User: The target is the XkdN-like protein from Bacillales.

Target sequence: MSKRLTVTDLLKEKEKYVMKDNVTEELYIERLDATITIQKPSRSLVLEAHGIEEEGGSDIFLIYNSVTEPNLKDAELQKAFDCKEPTDIVEKVFSPGEIVTIAQYGLSLAGYSDSVKRVKDLKN

Starting minibinder: MEEYEEQLEELLKKYFGEIDELEERIRALRRNMENFPEEDRRALEDLARRSSEAIERYKRGELTESDYIGLLSMISFLGLIRRRLRRQ

Co-folded model of the target and the binder:
């Protein structure tokens, strides 16, 4: 079942245990009947997003910098949606509920999920 | 714990004054849920439930990191709705 992780394990298979930074997920958006791809936000990106004081700005910023497909930074897209600021695209493509939900999944990818448990809380 | 409570209190002071005002806005949103598009209603239902639970834990001095992140999401949602109304 479970094993105790040791220094020897880490040294022996360093490649296996080093955290991967390039994690992505596909999210289905029901209203659009299409998928988008979100990249795991870096810790620094999450911290930068939390520094934005305008209501909703944190989630907008996180999505703008974490969604990789569609490319929200595409100049033709920005122009077609009449974006005054680059991040305007987020509110023009996604509804408020979608924005909050996508941002929640991004934070989950960054490690705010229940992926760590106490040994005594395991069922078997 | 003290970090999250202090950060929450700063946001509350800036936008709502007190936690009771946030609760009232959540309650008002829930009373008007049928006026929201379907894509927003699902997110609102889940977020409102979690936020109410988080507020109860906050009042008991038991706010968790997960609760704080959830409350940030609720505040974000309210802000996004306000921004959309201003743009009409």
């Amino acid at each position: 079942m479970s094993k105790r992780l040791t220094v020897t394990d880490l040294l022996k298979e360093k490649e296996k245990y080093v955290m991967k930074d390039n994690v992505t997920e596909e999210l289905y958006i029901e209203r659009l009947d299409a998928t988008i791809t979100i990249q795991k936000p870096s810790r620094s990106l999450v911290l930068e997003a939390h520094g934005i004081e305008e209501e909703g700005g944190s989630d907008i910023f996180l999505i703008y910098n974490s969604v990789t497909e569609p490319n929200l930074k595409d100049a033709e897209l920005q122009k077609a949606f009449d974006c005054k600021e680059p991040t305007d695209i987020v509110e023009k493509v996604f509804s408020p509920g979608e924005i909050v939900t996508i941002a929640q999944y991004g934070l989950s990818l960054a490690g705010y999920s229940d992926s760590v448990k106490r040994v005594k809380d395991l069922k078997n | 714990m003290e970090e999250y409570e202090e950060q929450l209190e700063e946001l509350l002071k800036k936008y709502f004054g007190e936690i009771d005002e946030l609760e009232e806005r959540i309650r008002a949103l829930r009373r008007n849920m049928e006026n929201f598009p379907e894509e927003d209603r699902r997110a609102l239902e889940d977020l409102a439930r979690r936020s109410s639970e988080a507020i109860e834990r906050y009042k008991r001095g038991e706010l968790t990191e997960s609760d704080y992140i959830g409350l940030l999401s609720m505040i974000s949602f309210l802000g996004l709705i306000r921004r959309r109304l201003r743009r009409q």

Expert: All structures and effects on binding discussed here are computed predictions, not measurements.

User: What does Glu39→Gln + Gly79→His + Arg82→Lys + Arg83→His do to the binder?

Expert: It is predicted to bind far worse than the starting design, which stays. Binder Glu39, Arg82 and Arg83 originally form salt bridges with target Arg31, Glu55 and Glu91, respectively. The variant cannot be placed reliably, so its contacts are unknown. Lost charge at 39 and 83 may contribute, as may added bulk at 79, beside target Glu55.

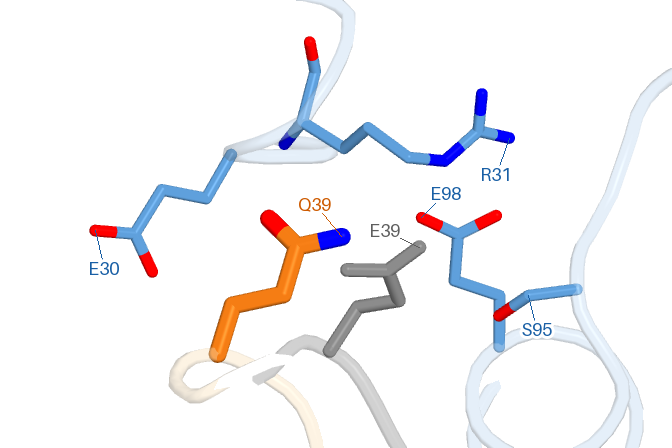
Glu39→Gln laid onto the earlier pose near target Arg31 and Glu98, with the old side chain gray, the new one orange and target residues blue. In every panel, a dashed line is a polar contact in that particular model; the discussion ignores those that don't recur across predictions.

User: And Leu80→Lys + Arg86→Gly?

Expert: Predicted affinity decreases sharply, and no dependable pose emerges. In the starting design, binder Leu80 nestles among target Gly56, Ile60, Glu91, Pro96 and Ile99, a largely nonpolar patch that probably tolerates a charge poorly. Binder Arg86 has no lasting target contact, though glycine could weaken its helix.

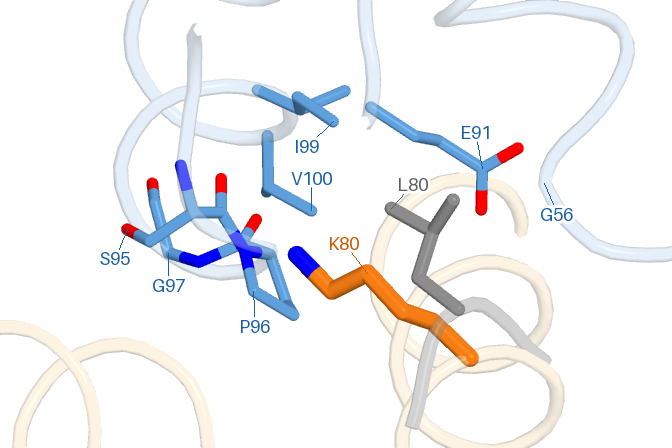
Leu80→Lys laid onto the earlier pose near target Gly56, Pro96 and Ile99.

User: What about Ile75→Phe + Leu80→Gln + Ile81→Phe + Arg87→His?

Expert: This is predicted to destabilize the complex, and its placement is uncertain. Binder position 80 again turns polar, Ile81 grows bulkier where it meets target Pro96, and Arg87 gives up the charge that pairs with target Asp88 and Glu91. Any of these could be responsible.

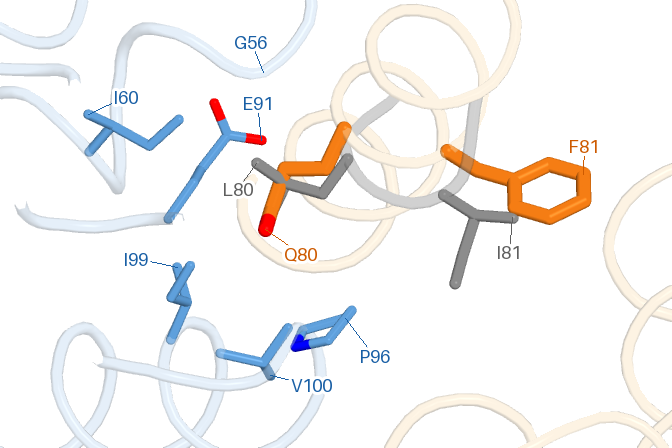
Leu80→Gln + Ile81→Phe near target Ile60, Pro96 and Ile99.

User: How does Pro37→Glu + Ile69→Phe fare?

Expert: It is predicted to bind far better and becomes the best design so far. Binder Phe69 lies against target Tyr112, as isoleucine did, while loop position 37 stays off the target. Binder Glu39, Asp40 and Ser73 gain contacts with target Glu98, Pro96 and Gln104, respectively. Aromatic packing or an altered loop might help, but neither substitution is isolated.

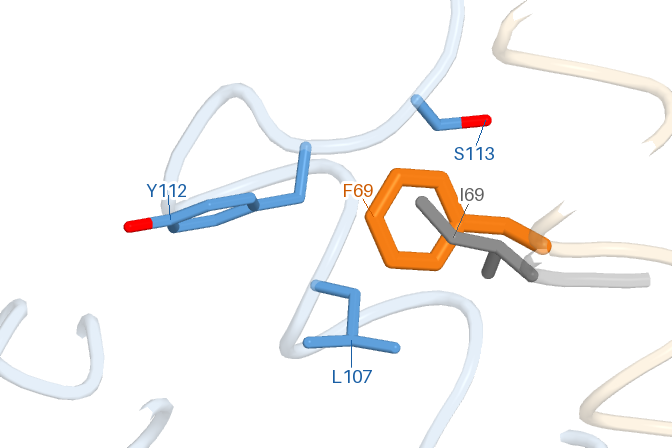
Ile69→Phe near target Leu107 and Tyr112.

User: What happens with Glu9→Lys + Tyr15→Leu + Glu39→Ser + Phe69→Ile?

Expert: Predicted affinity is about unchanged, so these are not kept. Binder position 15 loses its hydrogen bond to the backbone of target Glu53, and 69 leaves target Tyr112, suggesting phenylalanine is not essential. Binder Ser39 drops the salt bridge to target Arg31 but also removes a like charge near target Glu98, effects that may cancel.

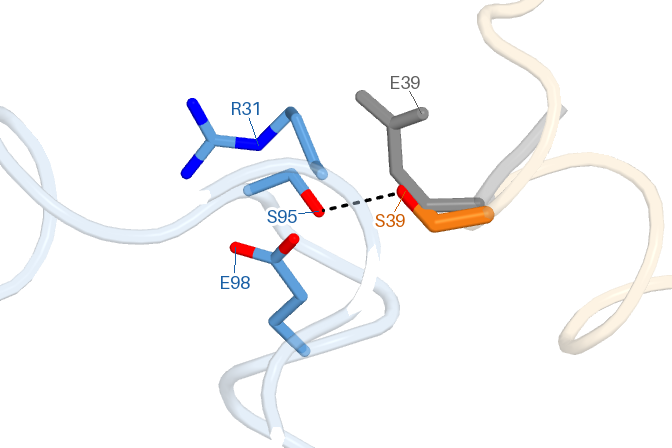
Glu39→Ser near target Arg31, Ser95 and Glu98.

User: And Glu6→Arg + Tyr15→Lys + Asp46→Asn + Gly70→Gln?

Expert: The variant is predicted to stabilize the complex and is carried forward. Binder Lys15 trades tyrosine's hydrogen bond for glancing contact with target His50, Ile52 and Glu55, and binder Gln70 brushes target Gln104. Binder Arg25 and Ile75 now engage target Glu55, while Arg86 lets go. Although positions 6 and 46 make no lasting contact, the more positive binder may suit this acidic surface.

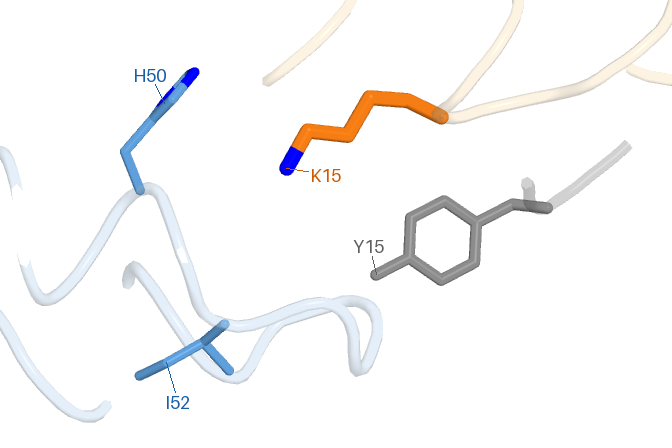
Tyr15→Lys near target His50 and Ile52, with the old binder laid onto the new pose.

User: What about Arg50→Gln + Phe69→Tyr + Phe77→Leu + Arg87→Phe?

Expert: It scores far below the best design so far. Binder Leu77 retains target Pro96 and Val100 but loses Gly97, which phenylalanine covered. Binder Tyr69 shifts from target Tyr112 to His50, and position 87 loses its salt bridge to target Glu91. Binder Ala43 also leaves target Gly97, so poorer coverage there is one plausible cause.

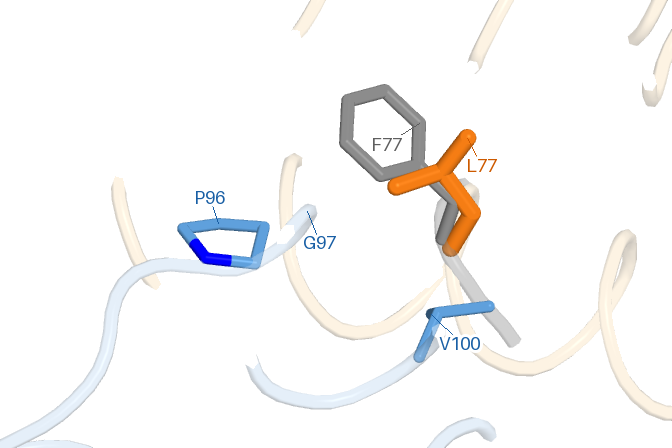
Phe77→Leu near target Pro96, Gly97 and Val100.

User: How does Glu2→Phe + Arg50→Ala + Phe69→Met + Ile75→Gln compare?

Expert: It scores level with the best design so far and is set aside. Binder Met69 leaves target Tyr112 and only grazes His50 and Leu107, while binder Gln75 rests against target Glu55 as isoleucine did. Binder Arg87's salt bridge to target Glu91 also disappears, so that bridge and the Tyr112 contact both look dispensable.

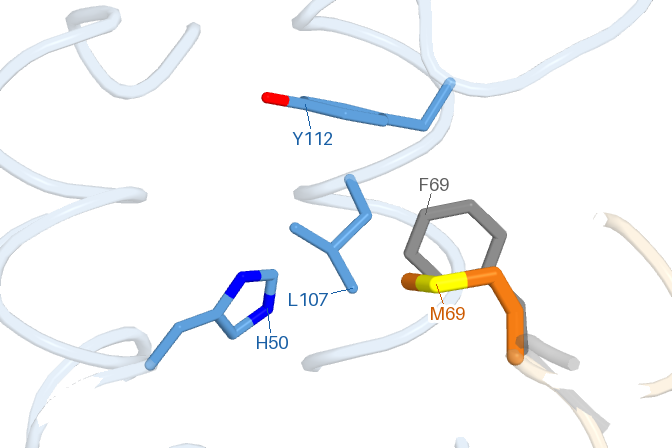
Phe69→Met near target His50, Leu107 and Tyr112.

User: And Asp40→Asn + Glu65→Asp + Leu72→Gln + Ser76→Thr?

Expert: These are predicted to destabilize the complex greatly, leaving no reliable pose. Before the change, binder Asp40 hydrogen-bonds to target Ser95 and the Gly97 backbone, and binder Ser76 to target Asp59. Neutralizing the aspartate or branching the serine could upset these bonds. Binder Glu65 and Leu72 touch the target only lightly.

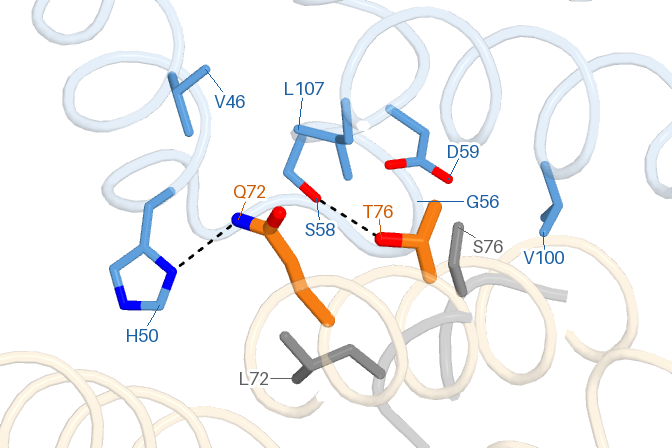
Ser76→Thr + Leu72→Gln near target His50, Gly56 and Asp59.

User: What does Ala43→Lys + Ile81→Leu do?

Expert: Predicted affinity decreases steeply, with no trustworthy placement. Binder Ala43 sits against target Gly97, where lysine probably lacks room. Leucine also reshapes the side chain that meets target Pro96, so the blame cannot be assigned.

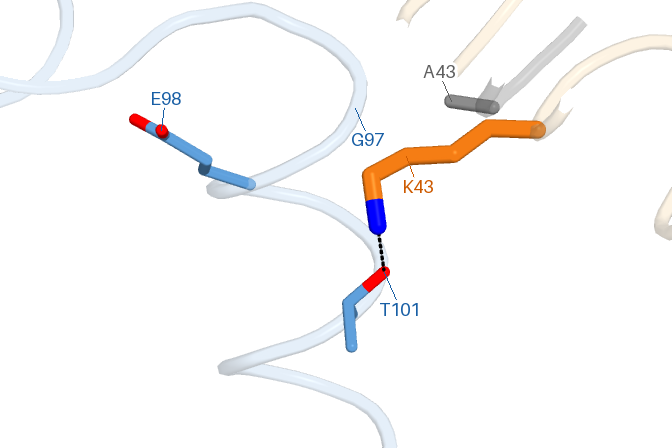
Ala43→Lys near target Gly97, Glu98 and Thr101.

User: What about Leu29→Met + Glu38→Pro?

Expert: This pair is predicted to bind better and is kept. Neither position holds a target contact before or after. Binder Tyr68 gains packing against target His50, while binder Arg87 loses target Glu91. Proline may steady the start of the binder's third helix, but the contacts do not clearly explain the gain.

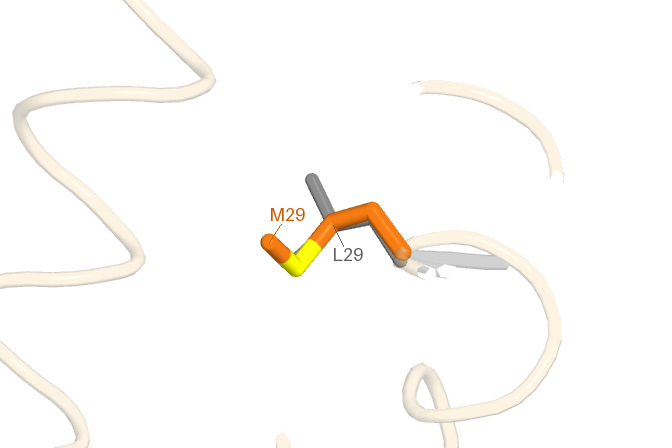
Leu29→Met, with no target residue close enough to be drawn.

User: And Leu11→Thr + Glu39→Asn + Asp40→Thr + Ser73→Tyr?

Expert: The variant is predicted to bind much worse. Binder Thr40 only skims target Ser95, Pro96 and Gly97, without aspartate's hydrogen bonds. Binder Tyr73 reaches target Leu107 but loses the hydrogen bond to Gln104, and binder Asn39 swaps the salt bridge with target Arg31 for a hydrogen bond to Glu98. Since serine was tolerated at 39, positions 40 and 73 seem likelier causes.

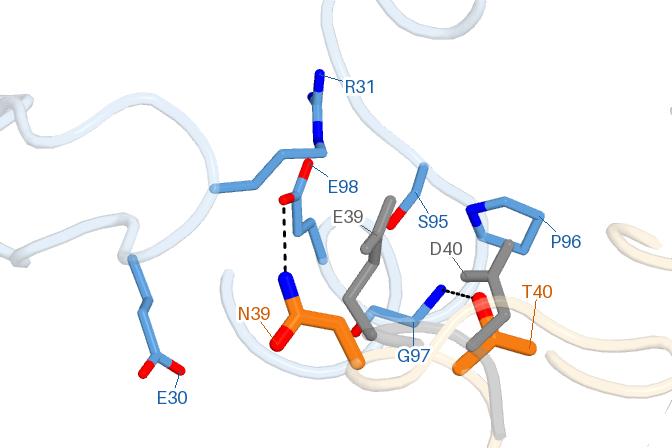
Glu39→Asn + Asp40→Thr near target Arg31, Ser95, Gly97 and Glu98.

User: How does Glu2→Ser + Glu18→Ser fare?

Expert: Predicted affinity hardly moves, and the best design so far stands. Both positions are in binder loops that stay clear of the target. Binder Arg82 replaces Arg25 in pairing with target Glu55, suggesting that this glutamate accepts different partners.

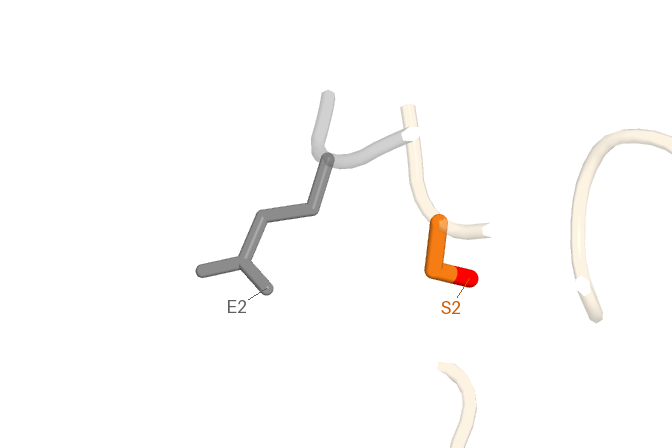
Glu2→Ser, with no target residue near enough to show.

User: What happens with Asp40→Met + Ile81→Tyr?

Expert: It scores far below the best design so far and has no convincing pose. Methionine cannot reproduce binder Asp40's hydrogen bonds to target Ser95 and Gly97, and tyrosine may crowd target Pro96. Both disturb the same short stretch of the target.

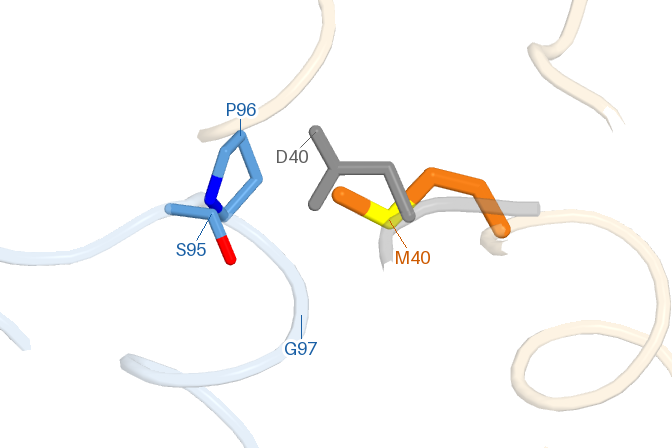
Asp40→Met near target Ser95, Pro96 and Gly97.

User: And Leu12→Phe + Phe69→Ile + Leu72→Phe + Gly79→Lys?

Expert: A large decrease in affinity is predicted. Binder Ile69 still meets target Leu107 and Tyr112, but binder Phe72 and Tyr68 lose target His50. Binder Lys79 presses against target Glu55, which glycine only grazed, and binder Tyr4 newly reaches target Arg43, Leu47 and Tyr112. The added bulk may shift the binder's helices unfavorably.

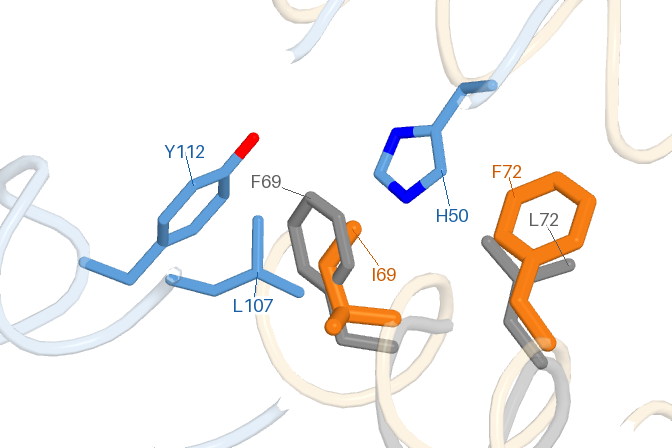
Phe69→Ile + Leu72→Phe near target His50, Leu107 and Tyr112.

User: What about Glu2→Ser + Ile19→Val?

Expert: It is predicted to bind about as well and is not adopted. Neither position contacts the target, before or after. Binder Tyr68 loses its hydrogen bond and packing with target His50, so that contact appears optional.

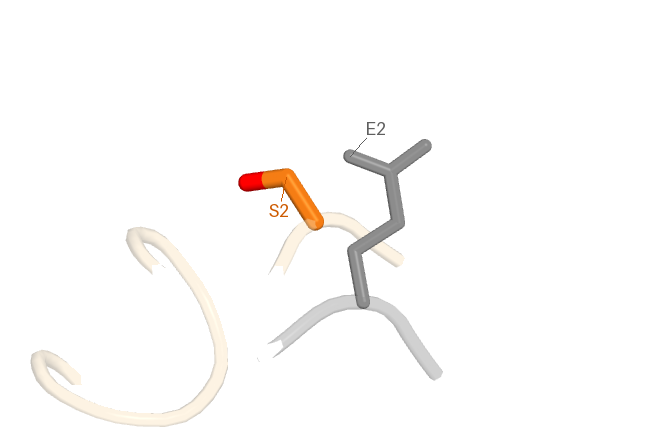
Glu2→Ser with the old binder laid onto the new pose and no target residue close enough to be drawn.

User: Which design is best overall?

Expert: The one carrying Glu6→Arg + Tyr15→Lys + Leu29→Met + Pro37→Glu + Glu38→Pro + Asp46→Asn + Ile69→Phe + Gly70→Gln. It is predicted to bind far better than the start, with a confidently modelled interface.

Final sequence: MEEYERQLEELLKKKFGEIDELEERIRAMRRNMENFEPEDRRALENLARRSSEAIERYKRGELTESDYFQLLSMISFLGLIRRRLRRQ

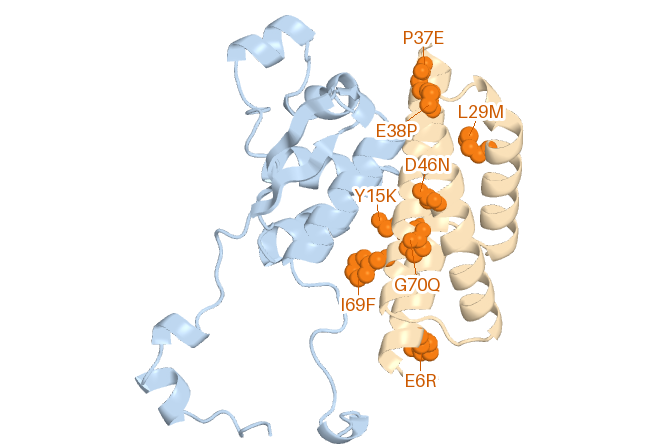
The final complex, with the target pale blue, the binder pale orange and side chains that differ from the start as orange spheres.

User: What does this target want from a binder?

Expert: The predictions favor a close fit around target Ser95, Pro96 and Gly97, supplied by the binder's third and fourth helices. That means hydrogen-bonding aspartate at binder position 40, small alanine at 43, and nonpolar Phe77, Leu80 and Ile81. Small polar Ser73 and Ser76 bond to target Gln104 and Asp59, while binder Arg42, Arg83 and Arg84 engage target Glu30, Glu54, Glu91 and the Phe94 backbone.

Binder positions 15, 39, 69 and 75 appear more forgiving, and the predicted gains come from changes at the rim or away from the interface. The predictions argue against replacing Asp40, making 80 polar, shrinking 77, reshaping 81, or adding bulk at 43, 73, 76 or 79. Because every variant combines substitutions, each of these preferences remains an inference.